User: A tryptophan on a strand is the landmark of this site on the hypervirulence associated protein TUDOR domain-containing protein from Bdellovibrionales.

The target sequence is: MAHFRKNSKVEWSWAGSTVHGVVVDVFKESVTKTIKGKKITRHGSDEKPAYLVESDKGNQALKLETELRKSSVKAESKNGPKMFR

The starting 93-residue minibinder is: SEEEEEEEEEEEDQAIAELYQDLMDLDDVYEAKVAALRRLARRVQRKSPRLMRLIMRLYRILKRIYYRTKRLILRRIRRIERRKAARRAAASQ

Computed backbone of the complex, before any changes:
Amino acid sequence: MAHFRKNSKVEWSWAGSTVHGVVVDVFKESVTKTIKGKKITRHGSDEKPAYLVESDKGNQALKLETELRKSSVKAESKNGPKMFR
Amino acid sequence: SEEEEEEEEEEEDQAIAELYQDLMDLDDVYEAKVAALRRLARRVQRKSPRLMRLIMRLYRILKRIYYRTKRLILRRIRRIERRKAARRAAASQ
Repeated sequence: MAHFRKNSKVEWSWAGSTVHGVVVDVFKESVTKTIKGKKITRHGSDEKPAYLVESDKGNQALKLETELRKSSVKAESKNGPKMFR
Repeated sequence: SEEEEEEEEEEEDQAIAELYQDLMDLDDVYEAKVAALRRLARRVQRKSPRLMRLIMRLYRILKRIYYRTKRLILRRIRRIERRKAARRAAASQ
């Protein structure tokens, strides 16, 4: 199983599509983060670390190693979504 | 028991947080698909009114799916929030 490091380019699947991003932090222990005012906990370990990831759009999520894949696509910074106007 | 209630509330909070992550993933996916349609529309532009109408139809379908999915995720969040509120009210009696 590959371990990702801070700044690794990663991707994950959602609803049959792929989201691209980067690893912001790595946790080899239980970690709790606040997302939209609610606490989310992932139980990282040396064998299965938990990762704080950030999508190209700037959204952060807490993922387990099994949810991530290495990405060859360079992460790009983006403005917020303007097409919803 | 107190431990069972704490574990249940933690599971509910975890589920809500995961649903918010789903909302953010939904936005990322939707934005990427809309951008792809806009690029296609620019290539077609004035060359084919028929193809432009098809592209606009596809955009409307994509938007309908987006808002339907968003409503489903939000409904699940509200359902969990209502369950939490009911349990807290019962516990305060």

How do they meet?

Advisor: The binder's first helix lies across the target's Trp14, the neighbouring strands and several lysines, while its second helix makes little contact. All structures and outcomes here are computed, so experiments might show different effects on binding.

User: With that as the working design, what do the binder swaps Asp25Phe and Tyr59Leu do?

Advisor: The design ranks lower. Asp25 hydrogen-bonds to the target's Trp12 and forms a salt bridge with its Lys63, neither of which phenylalanine can do. That may be the cost, though Tyr59, grazing target Met83 from the second helix, also changes. No reliable pose emerges.

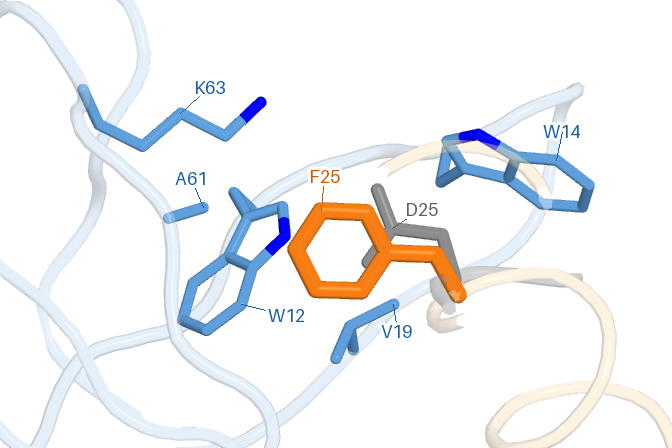
Asp25Phe near target Trp12, Trp14 and Lys63, with the old side chain gray, the new one orange and target residues blue. Here and below, any dashes link polar atoms that lie close in one sampled model; the description keeps to bonds found in a majority of the models.

User: What about Gln14Glu with Leu26Gly?

Advisor: It is a predicted loss, with no dependable placement. Gln14 hydrogen-bonds to the backbone of target Thr41, and Leu26 rests against target Trp14. Glutamate adds charge, while glycine removes a nonpolar side chain and may loosen the helix.

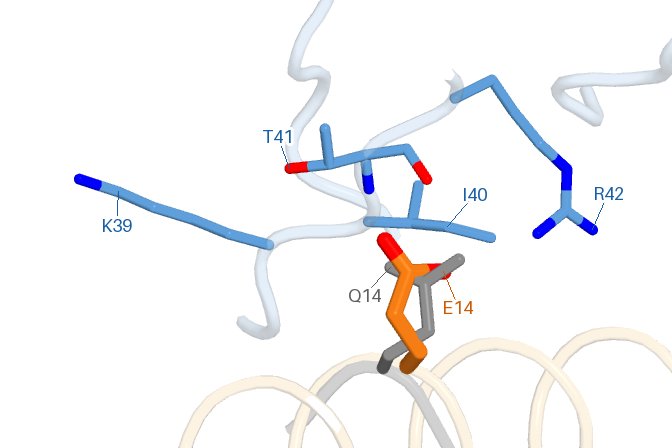
Gln14Glu, overlaid on the earlier pose, near target Ile40, Thr41 and Arg42.

User: And Met24Leu with Tyr66Lys?

Advisor: The ranking is about level, so neither swap is kept. Leucine retains methionine's contact with target Lys36 and trades the target's Asn59 for Ile35. Binder position 66, on the second helix, has no lasting contact either way.

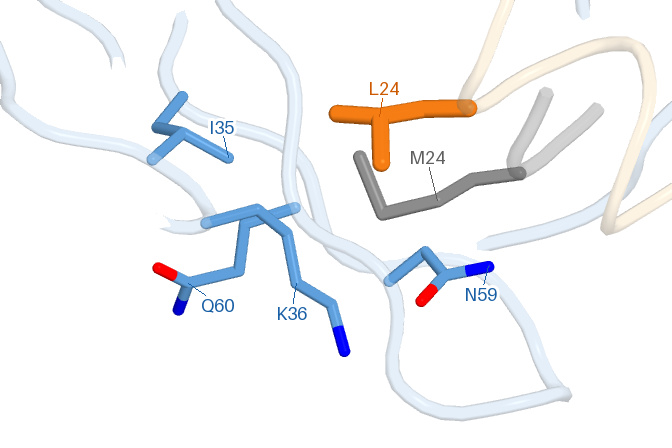
Met24Leu beside target Ile35, Lys36 and Asn59.

User: What happens with Gln14Leu and Asp25Glu?

Advisor: This design comes out far behind in the prediction, and its pose is uncertain. Leucine's side chain cannot make glutamine's hydrogen bond to target Thr41. Glutamate keeps aspartate's charge but is longer, and may fit poorly beside target Trp12 and Trp14.

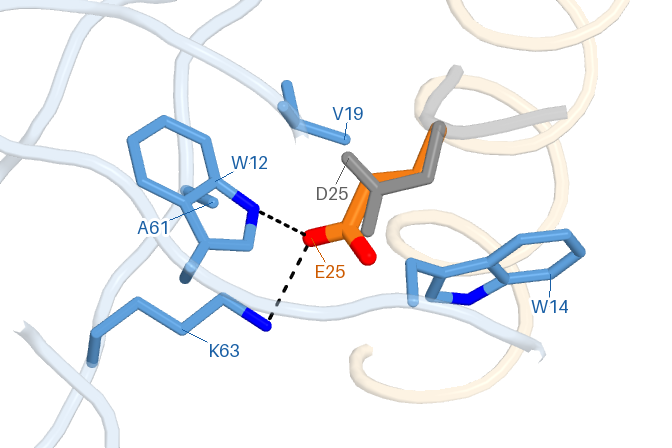
Asp25Glu near target Trp12, Trp14 and Lys63.

User: How do Glu18Ser and Lys84Leu fare?

Advisor: They roughly tie with the working design, which stays. Serine gives up a salt bridge to target Arg42, while leucine, on the second helix, removes a positive charge near target Lys38. The pose shifts, and the two effects may cancel.

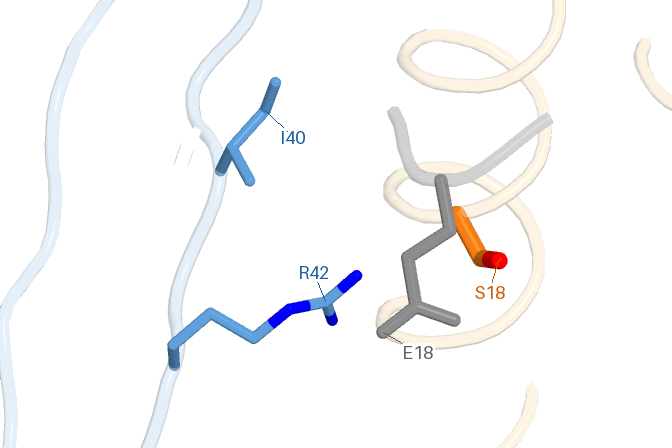
Glu18Ser beside target Ile40 and Arg42.

User: And Leu26Met with Asp28Met?

Advisor: The pair is inferior by the score. Met26 still touches target Trp14. Met28 exchanges aspartate's hydrogen bonds to target Ser55 and Asn59 for packing that reaches target Trp12. Elsewhere, contacts with target Ile40 and Lys38 drop away, and neither swap can be singled out.

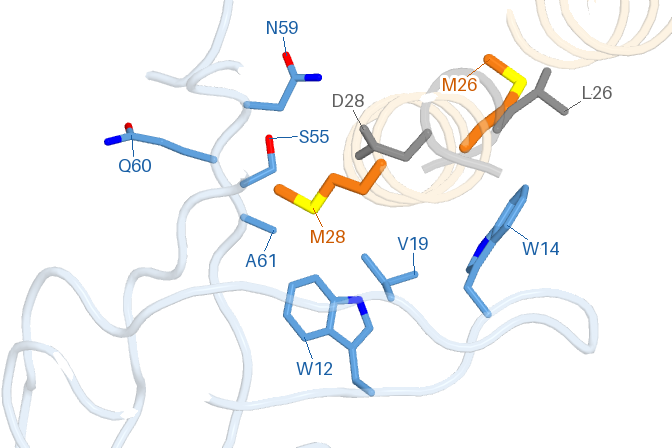
Asp28Met and Leu26Met near target Trp12, Trp14, Val19 and Asn59.

User: What comes of Met24Val and Asp25Ser?

Advisor: The design ranks higher and becomes the working design. Val24 keeps contact with target Lys36, and Ser25 with target Trp14, though aspartate's hydrogen bond and salt bridge go. The smaller side chains may let the helix resettle: in the shifted pose, binder Glu10 hydrogen-bonds to target His43 and binder Tyr20 reaches target Ile40.

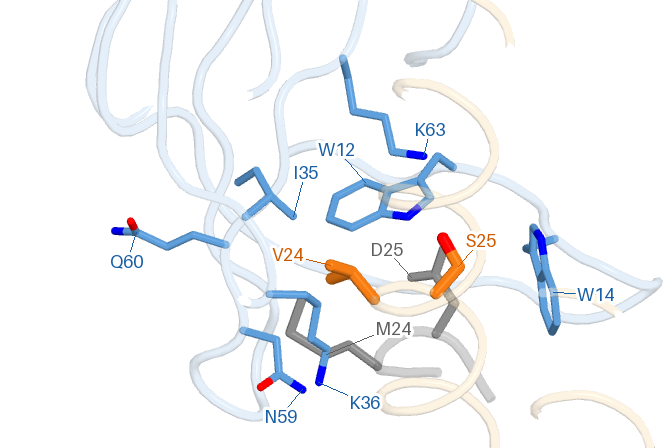
Met24Val and Asp25Ser near target Trp12, Trp14, Lys36 and Lys63.

User: How about Ala17Asn with Arg42Lys in the binder?

Advisor: That is a predicted loss. Asparagine still touches target Ile40, but a polar group may suit that nonpolar surface less than alanine does. Binder position 42 loses a faint contact with target Phe84. The hydrogen bond to target His43 and a salt bridge to target Lys38 also disappear.

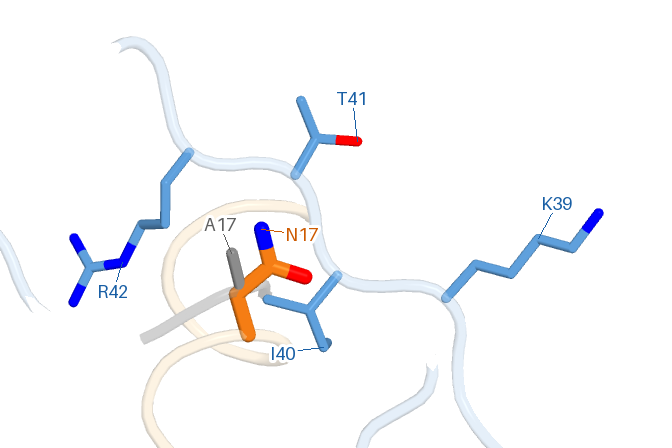
Ala17Asn beside target Ile40 and Thr41.

User: And Tyr20Gly with Val29Ile?

Advisor: It ranks far lower, without a trustworthy pose. Tyr20 spans target Ile35, Lys36, Lys38 and Ile40, a surface glycine cannot cover. Isoleucine also adds bulk where Val29 meets target Trp14 and Ser17, so both may contribute.

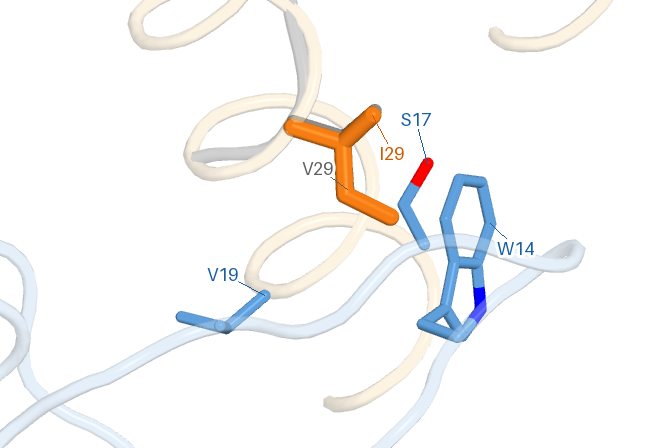
Val29Ile, overlaid on the earlier pose, near target Trp14, Ser17 and Val19.

User: What if Val29Ile comes with Val24Ala?

Advisor: The predicted loss is large. Isoleucine adds a contact with target Val19, while position 24 leaves the target's Lys36 for Asn59. Binder Glu31 loses its hold on target Lys57 and Asn59, suggesting that the pair disturbs how the helix sits.

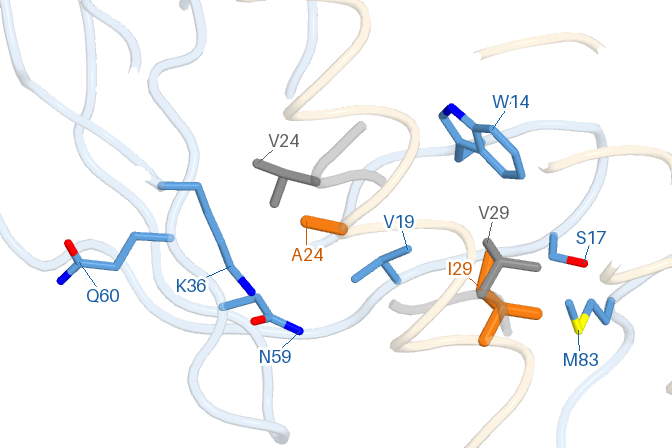
Val29Ile and Val24Ala near target Trp14, Val19, Lys36 and Asn59.

User: What do Asp28Ser and Glu81Lys do?

Advisor: They come out far behind in the prediction, with the placement unresolved. Serine may be too short to replace Asp28 against target Val19, Ser55 and Asn59. On the second helix, Glu81 forms a salt bridge with target Lys38, which lysine would probably repel.

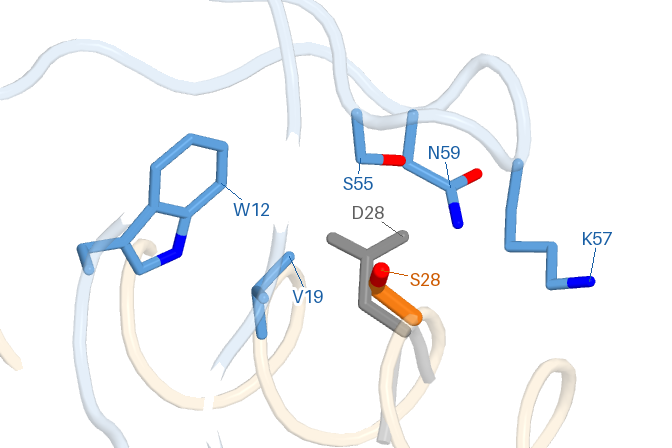
Asp28Ser, overlaid on the earlier pose, near target Val19, Ser55 and Asn59.

User: And Glu18Lys with Asp27Pro?

Advisor: This design is far inferior by the score and has no reliable pose. Proline removes Asp27's salt bridge to target Lys36 and tends to break helices. Lys18 may also bring positive charge too near target Arg42.

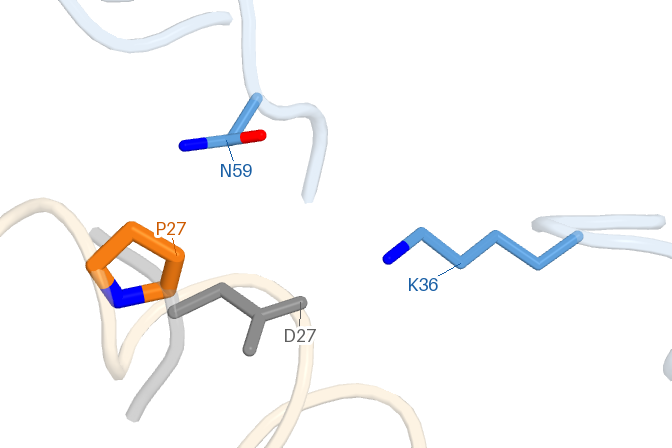
Asp27Pro beside target Lys36 and Asn59.

User: How does the binder do with Glu31Phe and Arg42His?

Advisor: It ranks much lower. Glu31 lies against target Lys57 and hydrogen-bonds to target Asn59, whereas phenylalanine only brushes the lysine. That polar loop probably prefers glutamate, although binder position 42 also loses its slight contact with target Phe84.

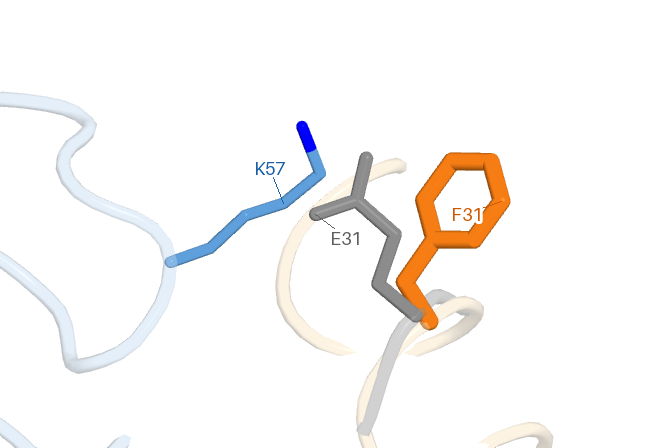
Glu31Phe beside target Lys57, with the old binder overlaid on the new pose.

User: What about Ser25Lys and Leu26Gln?

Advisor: A large predicted loss follows, and the pose is unclear. Both original residues touch target Trp14. Lysine may crowd that spot and repel target Lys63, while glutamine makes a nonpolar contact polar.

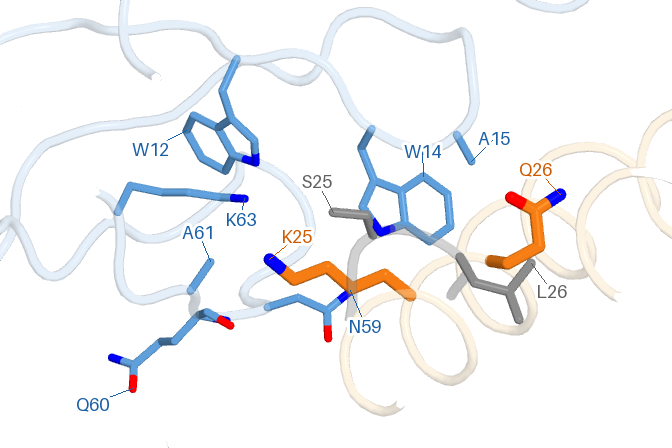
Ser25Lys and Leu26Gln near target Trp12, Trp14 and Lys63.

User: And Gln21Met with Asp28Met?

Advisor: The pair comes out ahead in the prediction and joins the working design. Met21 gives up a hydrogen bond to target Leu62's backbone but adds contact with target Ile35. Met28 trades hydrogen bonds for packing against target Trp12, Val19, Ser55 and Asn59, and binder Ser25 gains a hydrogen bond to that tryptophan. Better nonpolar packing is a plausible reason. Since Asp28Met also appears in a lower-ranked design, its value may depend on its neighbours.

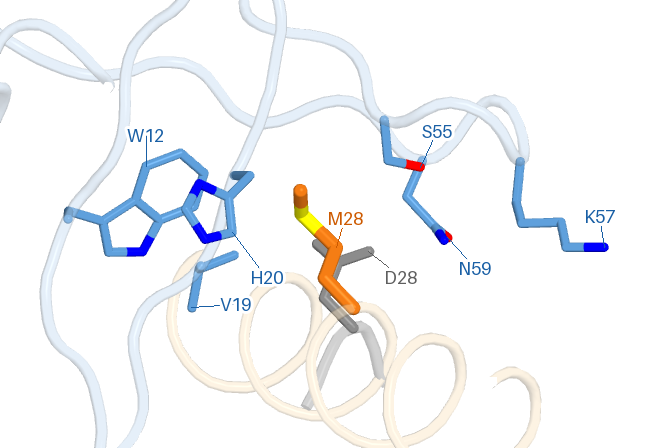
Asp28Met among target Trp12, Val19, Ser55 and Asn59.

User: What happens with Tyr20Val and Leu26Asn?

Advisor: The design ranks far lower, with no settled placement. Valine probably cannot match tyrosine's reach over target Lys36, Lys38 and Ile40, and asparagine offers target Trp14 less nonpolar surface than leucine.

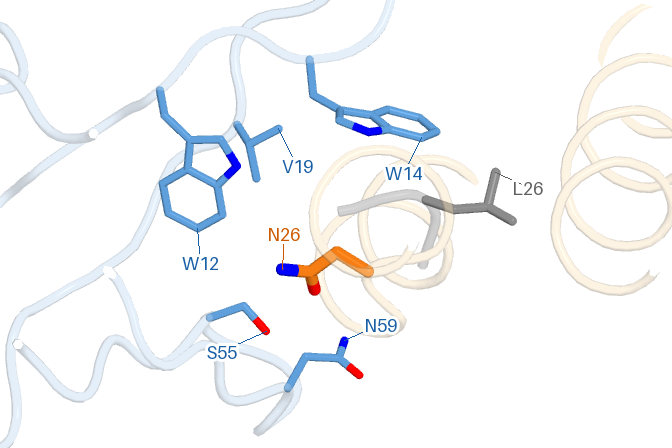
Leu26Asn, overlaid on the earlier pose, near target Trp12 and Trp14.

User: And Tyr20Trp with Val29Ser?

Advisor: It falls far behind in the prediction, and the pose is doubtful. Tryptophan may be too bulky for tyrosine's place between target Lys36 and Lys38. Serine may also weaken valine's packing against target Trp14 and Ser17, so either could be responsible.

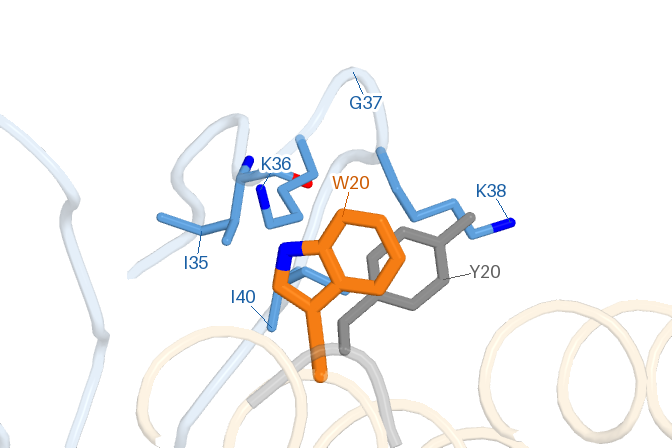
Tyr20Trp, overlaid on the earlier pose, near target Lys36, Lys38 and Ile40.

User: How do Leu40Met and Tyr59Met fare?

Advisor: They are superior by the score, and both are kept. Neither position, one on each helix, has a lasting target contact before or after, so the contacts do not explain this predicted gain.

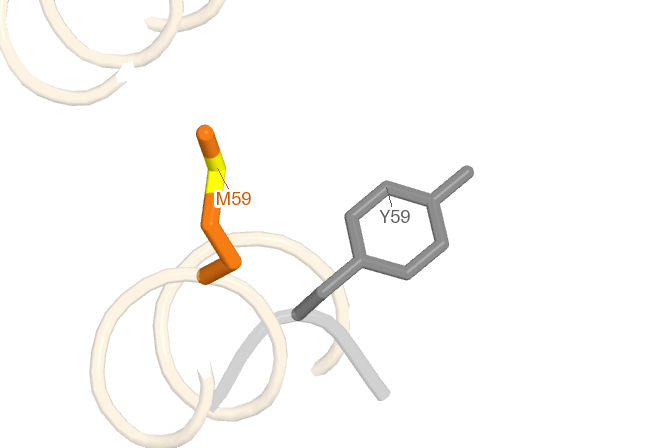
Tyr59Met, with no target residue close enough to draw.

User: Which design is best overall?

Advisor: The one carrying Gln21Met, Met24Val, Asp25Ser, Asp28Met, Leu40Met and Tyr59Met. It ranks far higher than the start, with a confidently predicted interface.

Its sequence is: SEEEEEEEEEEEDQAIAELYMDLVSLDMVYEAKVAALRRMARRVQRKSPRLMRLIMRLMRILKRIYYRTKRLILRRIRRIERRKAARRAAASQ

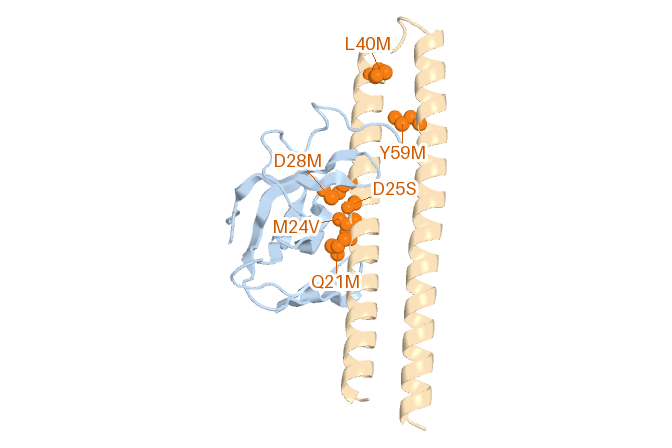
The final complex, with the target pale blue, the binder pale orange and side chains that differ from the start as orange spheres.

User: What does this target want from a binder?

Advisor: The predictions favor a helix with a largely nonpolar centre. Binder Tyr20 covers target Lys36, Lys38 and Ile40. Met21 meets target Ile35, Ala61 and Leu62, and Met28 meets target Trp12 and Val19. Valines suit binder positions 24 and 29, while Asp22, a small Ser25 and Leu26 gather around target Trp14.

Polar residues border this patch. Binder Glu10 and Gln14 hydrogen-bond to target His43 and Thr41, and the acidic Asp27, Glu31 and Glu81 face target Lys36, Lys57 and Lys38, respectively.

Because the swaps come in pairs, individual effects remain inferences. Still, the predictions disfavor designs that replace binder Tyr20, Leu26 or Val29, put a long or bulky side chain at position 25, remove those three acids, or bring glycine or proline into the contact helix.